Changing a nanobody against a cupin family protein

The target is a quercetin dioxygenase-like cupin family protein.

Target sequence: MQKLSLDAKAREHLERAAASSTGRSAETLYGGHEHALRQTLIALRAGTTLSEHENPGEATVLVLRGRVRLRSGEESWEGMAGDLLLVPPARHSLEALEDAATLLTVVKAG

Starting nanobody, numbered sequentially along the chain: QVQLVESGGGLVQAGGSLRLSCAASRSDLFITRMGWYRQAPGKQRELVADIRSVGSINYADSVKGRFTIARDNAKNTAYLQMNSLKPEDTAVYYCNADVVWHPDWDLWGQGTQVTVSS

Folding the sequences together gives this model.
């Protein structure tokens, strides 16, 4: 039985992202090659964008801190702490409008 | 067209050393973990070592003190220094990476043979 603090992880990775040359930091909190489910804490410095790509399966983004924009084609959705963004199957990108921390959940089919 | 390219395998005498390299085909990939698994004939694939982008490292008990893993985050490249090699280390070594925000989130290399002769 294990417990993790998302608040603590968000604080840690926001500090790392601020110090990073790429403006980002992440840690997979659950998952691996033997698991279909993966949950990854992602922190982004304001202005950092994760580039467009298709999902490997079903995905959601839970915003823990700050504000982000999820974009797919001409549509976009903004989210702030407490919001759950439902990631479309099409190509999408994630931009930090403020220093932000999110929890990415992905389920890979197969 | 994302892939992992391993290099550095080969034949070596017991007690010798080899250095494996694993480079992601793109330096802009967001990789949280890189590492090696190995598989000897007739055996299950087992973790050898991995290293996370935050610096934390995990080693299999059988290689602790003999193997050292490192990574260059800027190049998305990991290195496995293998010292004091034993015949039981003979296996195909596969590089593995966890990629964030990408359809191929669990990447594997094609493997590189390491053979340790007595």

Every structure and binding effect described here is a computed prediction, not a measurement.

Design 1. Problem: The nanobody's Asp98, in CDR3, only grazes target Thr28 and Arg38. Which way does Asp98Trp move predicted binding? Solution: Upward. The tryptophan lies against target Thr28, Gly31 and Gly32, and nanobody Asp106 gains a salt bridge to target Arg38, though a few other CDR3 contacts lapse. Glycines leave the backbone exposed, which probably suits a broad, flat ring. This becomes the working design.

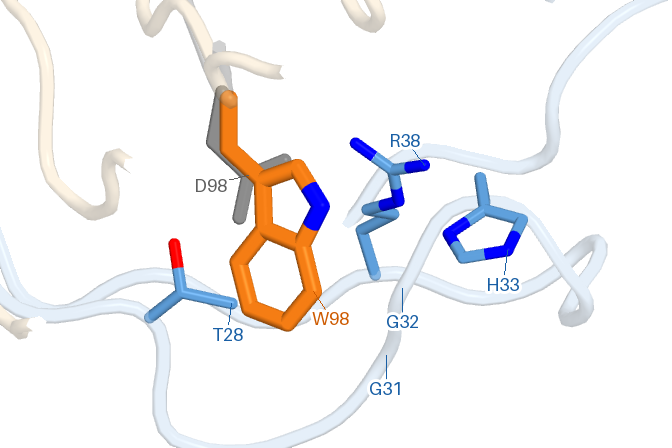
Asp98Trp near target Thr28, Gly31, Gly32 and Arg38, with the old side chain gray, the new one orange and target residues blue. Throughout, dashed lines are the polar contacts of just the one model drawn; the text goes by what most predictions agree on, which may be fewer bonds.

Design 2. Problem: Phe30, in the nanobody's CDR1, covers target Arg24, Ser25, Ala26, Ile42 and Leu50. Would Phe30Leu leave predicted binding unaffected? Solution: Yes, essentially. Leucine keeps only the Ala26 contact, while nanobody Asp106 gains a hydrogen bond to target His33. A fairly large nonpolar side chain seems sufficient here. The working design keeps Phe30.

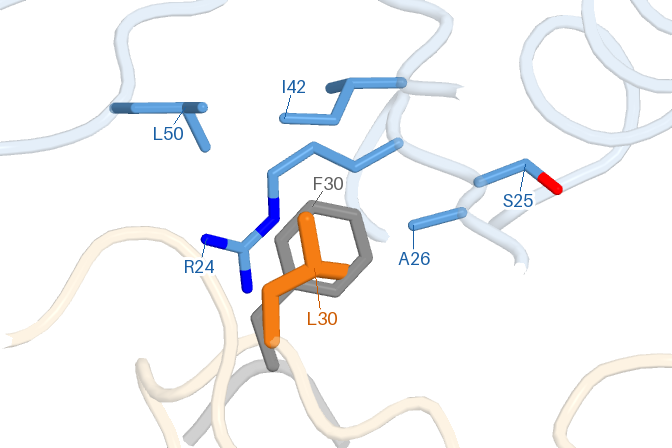
Phe30Leu beside target Arg24, Ala26, Ile42 and Leu50.

Design 3. Problem: Phe30Asn puts an amide where the nanobody's ring meets that same target patch. Does predicted binding go down? Solution: Yes, sharply. Asparagine merely brushes target Arg24 and Leu50. It is close to leucine in size, so its polarity is the likely trouble on this largely nonpolar surface. The change is dropped.

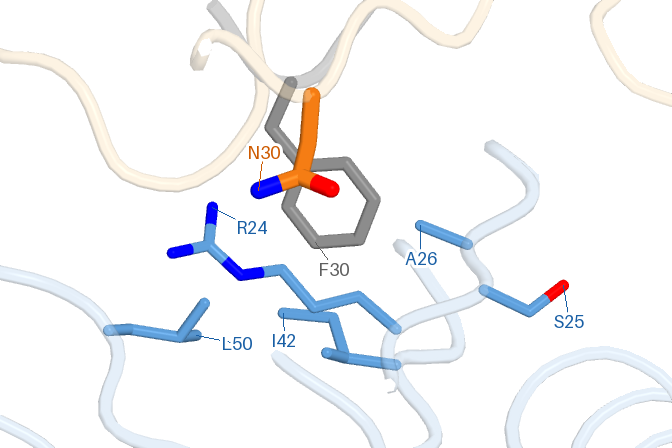
Phe30Asn beside target Arg24, Ala26, Ile42 and Leu50.

Design 4. Problem: The nanobody's Leu29, in CDR1, hardly reaches target Arg24. How does Leu29Arg affect predicted binding? Solution: Negatively. Arginine forms a hydrogen bond to target Ser51, and nanobody Trp105 meets target Leu37. However, nanobody Tyr37 loses target His33, and nanobody Val100 loses target Ile42. The new bond may come at the price of shifting the rest of the interface. Leu29 stays.

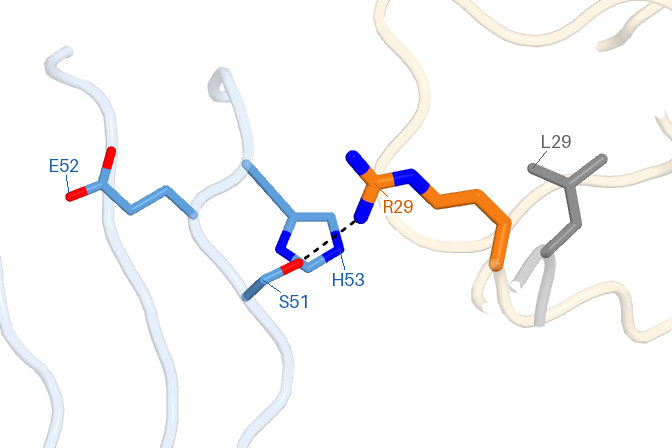
Leu29Arg near target Ser51, Glu52 and His53.

Design 5. Problem: The nanobody's Trp98 rests on target Thr28, Gly31 and Gly32. In which direction does Trp98Gln take predicted binding? Solution: Downward. Glutamine leans on target Arg38 and leaves the glycines uncovered. A slim polar side chain is probably a poor cover for that loop. Trp98 stays.

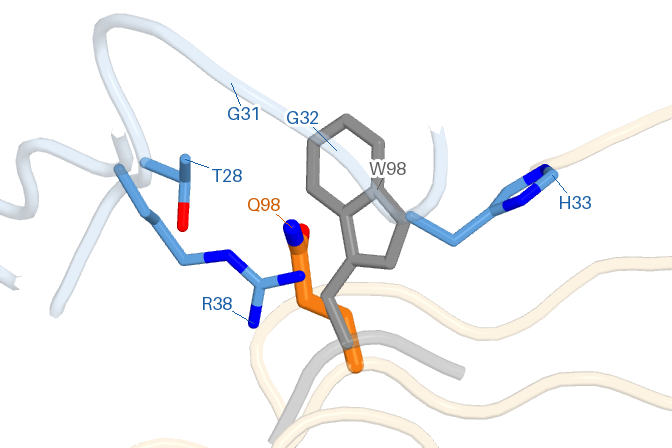
Trp98Gln near target Thr28, Gly31, Gly32 and Arg38.

Design 6. Problem: Trp98Leu/His102Thr replaces both the nanobody's ring over the glycine loop and a CDR3 histidine that skims target His53 and Pro56. Is predicted binding unaffected? Solution: Yes, it is about the same. Leu98 still touches target Gly32, Thr102 remains peripheral, and nanobody Arg33 gains a hydrogen bond to the backbone of target Gly31. Nonpolar cover plus this bond may substitute for the ring, though the two changes cannot be judged separately. Neither is kept.

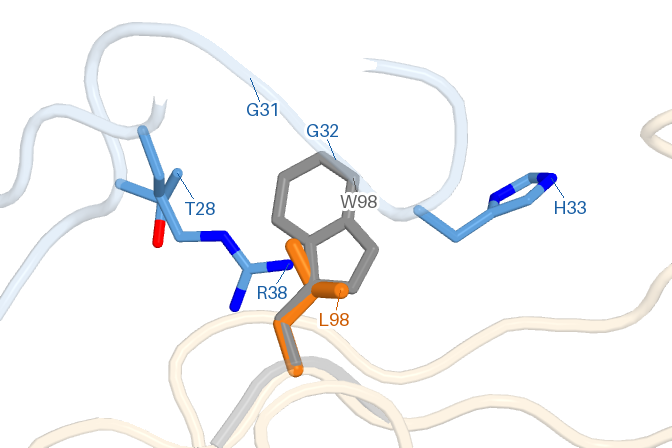
Trp98Leu near target Thr28, Gly31, Gly32 and Arg38.

Design 7. Problem: In the nanobody's CDR1, Leu29 grazes target Arg24 and Phe30 spans the patch from Arg24 to Leu50. Does Leu29Met/Phe30Ile lower predicted binding? Solution: No, it stays level. Met29 finds no lasting partner, Ile30 contacts target Arg24 and Leu50, and nanobody Trp98 loses target Gly31. The result fits the idea that position 30 needs nonpolar bulk more than a ring. The working design is unchanged.

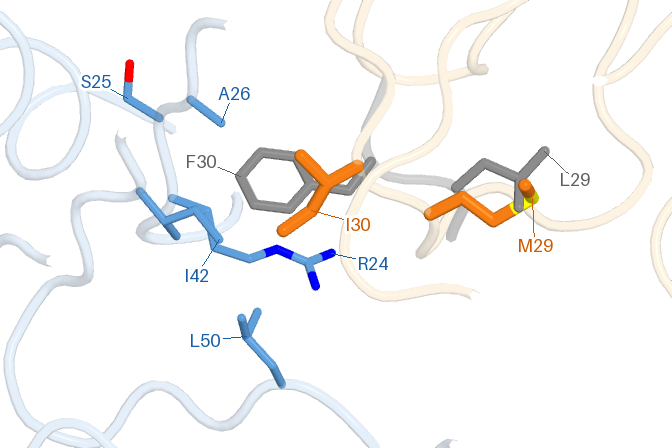
Leu29Met/Phe30Ile with target Arg24, Ala26, Ile42 and Leu50.

Design 8. Problem: The nanobody's Thr32, in CDR1, sits against target Ala26 and Glu27 and hydrogen-bonds to target Thr28. What does Thr32Ser do to predicted binding? Solution: It weakens it. Serine preserves the hydrogen bond but loses the packing against Ala26 and Glu27. The two side chains differ by just a methyl group, which probably provides the close fit to this strand. Thr32 stays.

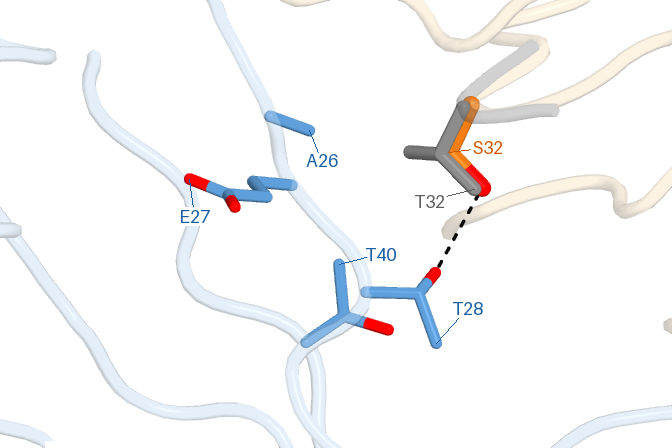
Thr32Ser beside target Ala26, Glu27 and Thr28.

Design 9. Problem: Leu29Ile swaps the nanobody leucine at the fringe of target Arg24 for its isomer. Which way does predicted binding move? Solution: Downward. Ile29 gains a backbone hydrogen bond to target Arg24 and nanobody Trp101 reaches target Val61, while nanobody Trp98 loses target Gly31. These contacts do not explain the decline; branching next to the backbone may alter the shape of CDR1. The change is dropped.

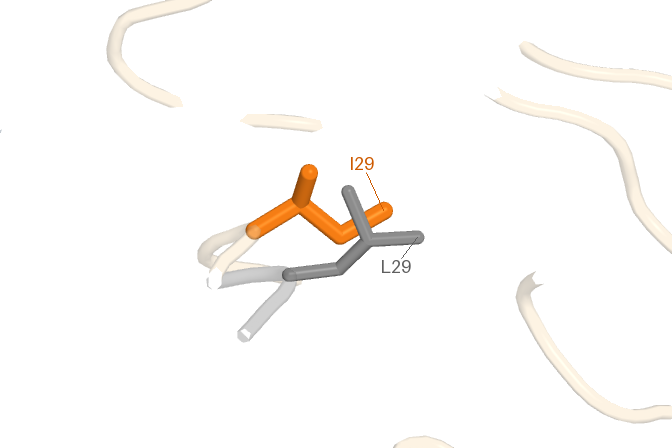
Leu29Ile, with no target residue close enough to be drawn.

Design 10. Problem: The nanobody's Asp28, in CDR1, makes a backbone hydrogen bond to target Arg24. Would Asp28Glu leave predicted binding as it is? Solution: Yes, essentially. Glutamate makes the same bond, and nanobody Trp98 loses target Gly31 at no evident cost. A bond through the backbone is likely indifferent to a slightly longer side chain. Asp28 stays.

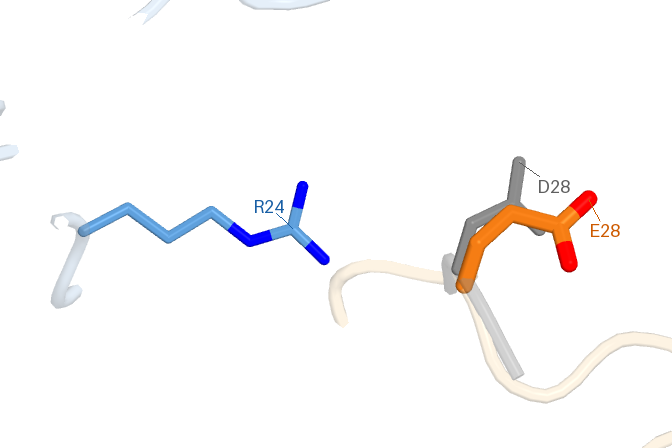
Asp28Glu beside target Arg24.

Design 11. Problem: In the nanobody's CDR3, Val100 touches target Thr40 and Ile42, and Pro103 touches target His53. Does predicted binding fall with Val100Thr/Pro103Arg? Solution: No, it rises instead. Thr100 keeps the Thr40 contact, Arg103 lies loosely near target His53, Glu54 and Pro56, and nanobody Trp98 gains a hydrogen bond to target His33. A positive charge near Glu54 may help, as may freeing the loop from proline, but neither change can be credited alone. Both enter the working design.

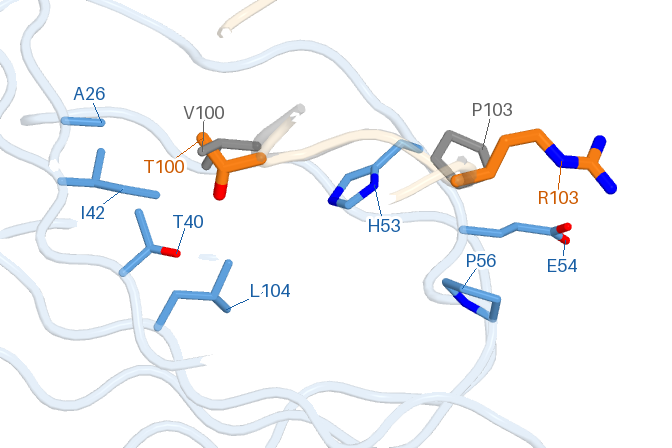
Val100Thr/Pro103Arg with target Thr40, Ile42, His53, Glu54 and Pro56.

Design 12. Problem: The nanobody's Phe30 still covers target Arg24, Ser25, Ala26, Ile42 and Leu50. How is predicted binding affected by Phe30Val? Solution: Negatively. Valine scarcely reaches target Arg24, Ala26 and Leu50. Further away, nanobody Tyr37 and Trp98 both lose target His33, and Trp98 also loses target Gly31. Valine is nonpolar but apparently too short to fill the space that leucine or isoleucine can. Phe30 stays.

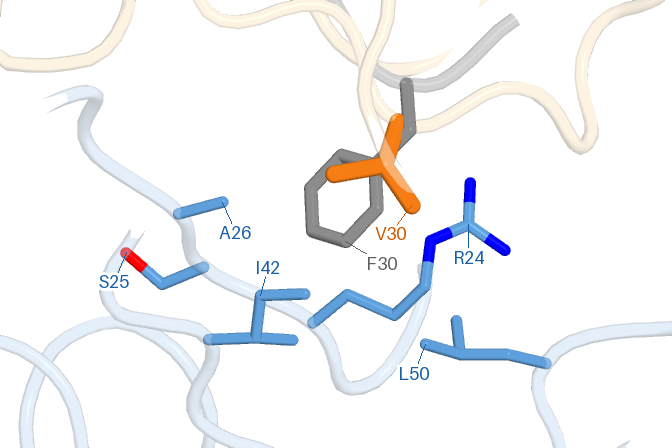
Phe30Val beside target Arg24, Ala26, Ile42 and Leu50.

Design 13. Problem: The nanobody's Thr32 fits against target Ala26 and Glu27 and bonds to target Thr28. In which direction does Thr32His send predicted binding? Solution: Steeply downward. The complex can no longer be modelled reliably, so there are no new contacts to read. An imidazole ring is probably too bulky for a site this close to the target's strand. The change is dropped.

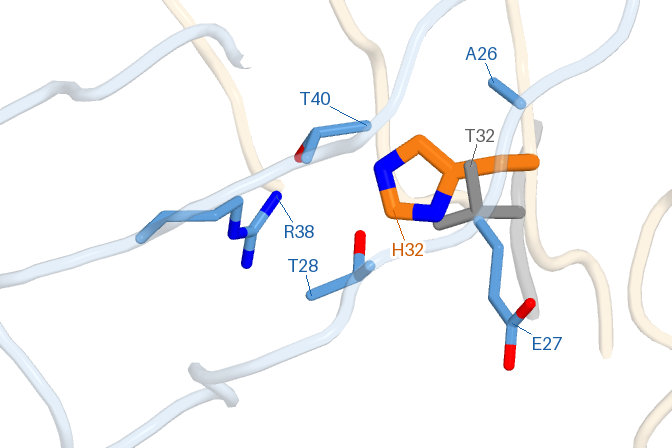
Thr32His near target Ala26, Glu27 and Thr28.

Design 14. Problem: The nanobody's Trp101, in CDR3, nests among target Leu50, His53, His92, Ser93, Leu94 and Leu104, and hydrogen-bonds to the backbone of target Ser51. Is predicted binding unaffected by Trp101Ser? Solution: No, it drops severely. No trustworthy binding position emerges. Serine would leave this pocket nearly empty, which suggests that the tryptophan anchors the nanobody. Trp101 stays.

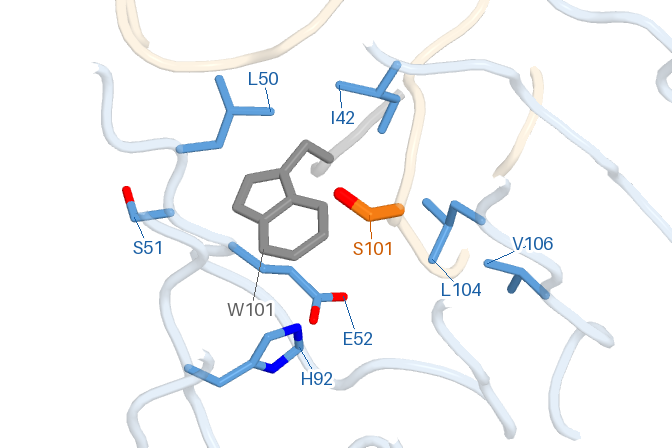
Trp101Ser with target Leu50, Ser51, His92 and Leu104.

Design 15. Problem: Trp101Leu offers that same target pocket an aliphatic side chain in place of the nanobody's indole. Does predicted binding go down? Solution: Yes, by a large margin. Leucine touches target Leu50, His53 and Leu104, but misses His92, Ser93 and Leu94 and loses the bond to Ser51. Nanobody Tyr37 and Trp98 also lose target His33, and nanobody Asp106 loses a salt bridge to target Lys108. The pocket seems to need the indole's size, and perhaps its NH donor. The change is dropped.

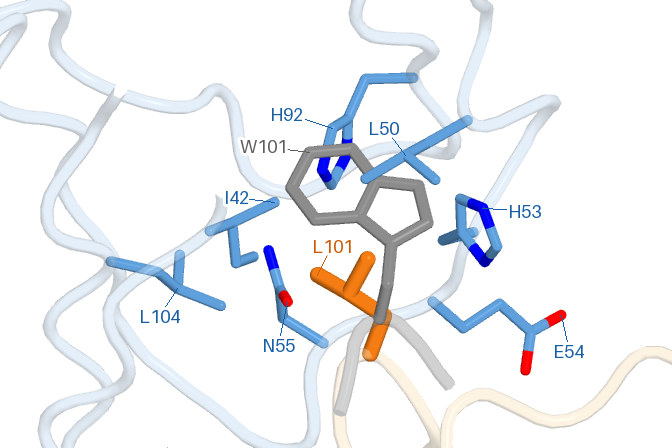
Trp101Leu with target Leu50, His53, His92 and Leu104.

Design 16. Problem: In the nanobody's CDR3, Asn96 just brushes target His33 and Thr100 rests on target Thr40. What does Asn96Tyr/Thr100Gln do to predicted binding? Solution: It weakens it greatly. The nanobody finds no dependable placement. Both replacements are larger and could crowd the interface, but either or both may be responsible. Neither is kept.

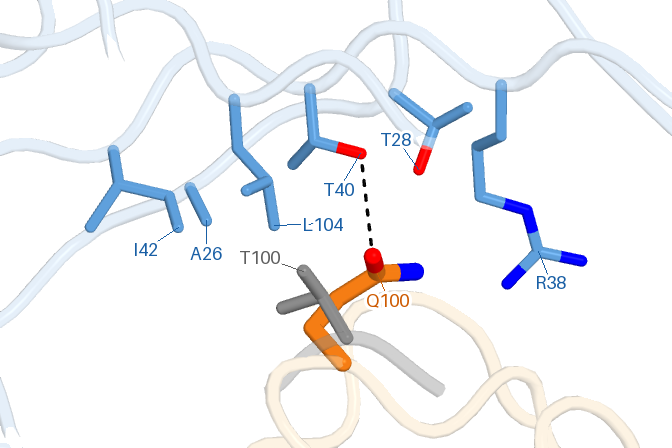
Thr100Gln near target Arg38, Thr40 and Ile42.

Design 17. Problem: The nanobody's Leu29 grazes target Arg24, and its Thr32 lies along target Ala26, Glu27 and Thr28. Which way does Leu29Phe/Thr32Asp move predicted binding? Solution: Far downward. The modelled complex is too uncertain to yield contacts. Aspartate would lack threonine's methyl group and bring a negative charge near target Glu27, although Phe29 may also contribute. The working design is unchanged.

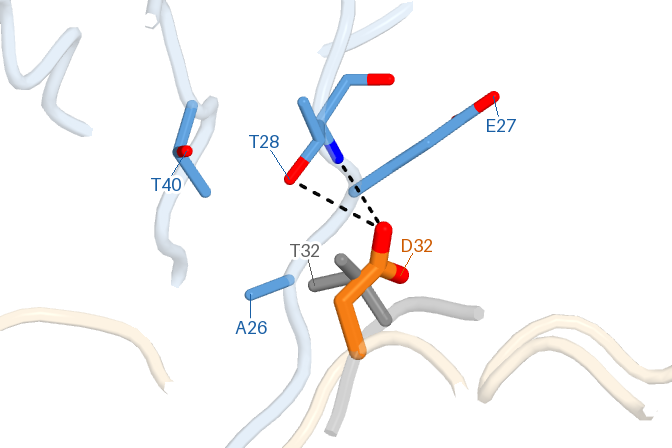
Thr32Asp near target Ala26, Glu27 and Thr28.

Design 18. Problem: The nanobody's Trp105, in CDR3, contacts target Arg38, Pro56, Val106 and Lys108, with a backbone hydrogen bond to Arg38. Would Trp105Leu leave predicted binding unaffected? Solution: No, it rises. Leucine retains all these contacts, nanobody Arg103 settles against target Glu54, and nanobody Asp106 gains a hydrogen bond to the backbone of target His33. The smaller side chain may let the loop sit closer. Leu105 joins the working design.

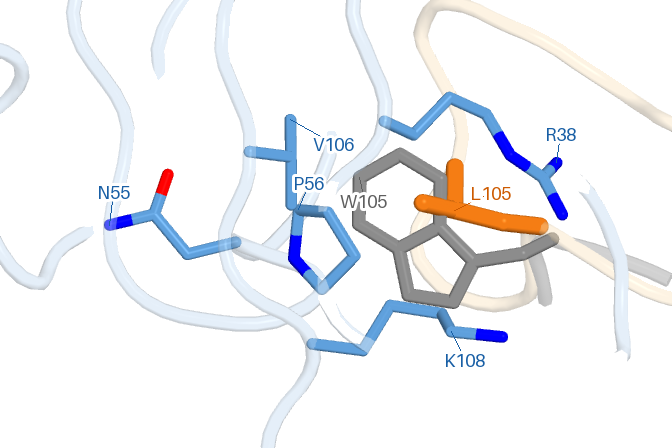
Trp105Leu among target Arg38, Pro56, Val106 and Lys108.

Design 19. Problem: The nanobody's Thr100 touches target Thr40. Does predicted binding go down with Thr100Phe? Solution: Yes. The ring reaches target Ala26, Thr40 and Ile42, and nanobody His102 gains a backbone bond to target His53. However, nanobody Phe30 loses target Ser25 and Ala26, and nanobody Asp28 loses its bond to target Arg24. The new ring probably competes with CDR1 for space. Thr100 stays.

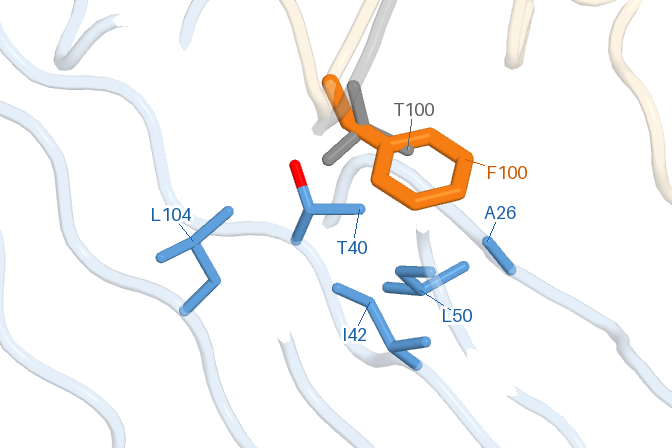
Thr100Phe with target Ala26, Thr40 and Ile42.

The best overall is design 18, carrying Asp98Trp/Val100Thr/Pro103Arg/Trp105Leu. It is predicted to bind far better than the starting nanobody, with a confidently modelled interface.

Final nanobody: QVQLVESGGGLVQAGGSLRLSCAASRSDLFITRMGWYRQAPGKQRELVADIRSVGSINYADSVKGRFTIARDNAKNTAYLQMNSLKPEDTAVYYCNAWVTWHRDLDLWGQGTQVTVSS

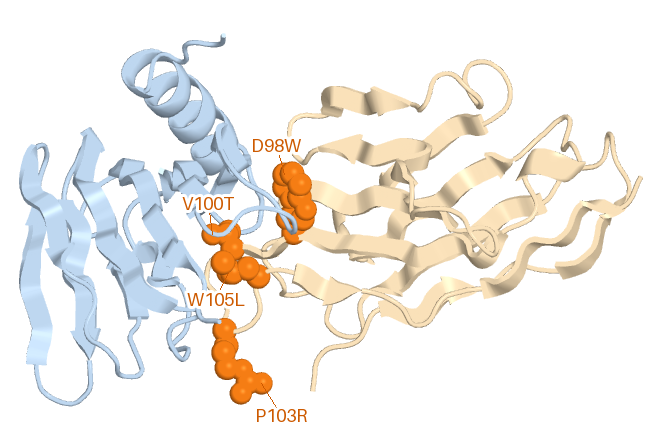
The final complex, with the target pale blue, the nanobody pale orange and side chains that differ from the start as orange spheres.

The predictions favor a nanobody anchored by Trp101 in the pocket lined by target Leu50, His53, His92, Leu94 and Leu104. Around that anchor, they favor tryptophan at position 98 over the target's glycine loop, a compact side chain at 100, and leucine over tryptophan at 105. Arg103, introduced together with Thr100, forms a salt bridge with target Glu54 in the final model, while nanobody Asp106 pairs with target Arg38 and Lys108.

In CDR1, the predictions favor a large nonpolar side chain at position 30 and threonine at 32, which supplies both packing and a hydrogen bond. Position 28 accepts either acidic residue, and leucine is the safest choice at 29 despite its scant contact. They disfavor shrinking the Trp101 anchor, a short or polar side chain at 30, a small polar one at 98, and added bulk at 32 or 100, as well as new contacts gained by displacing those already in place.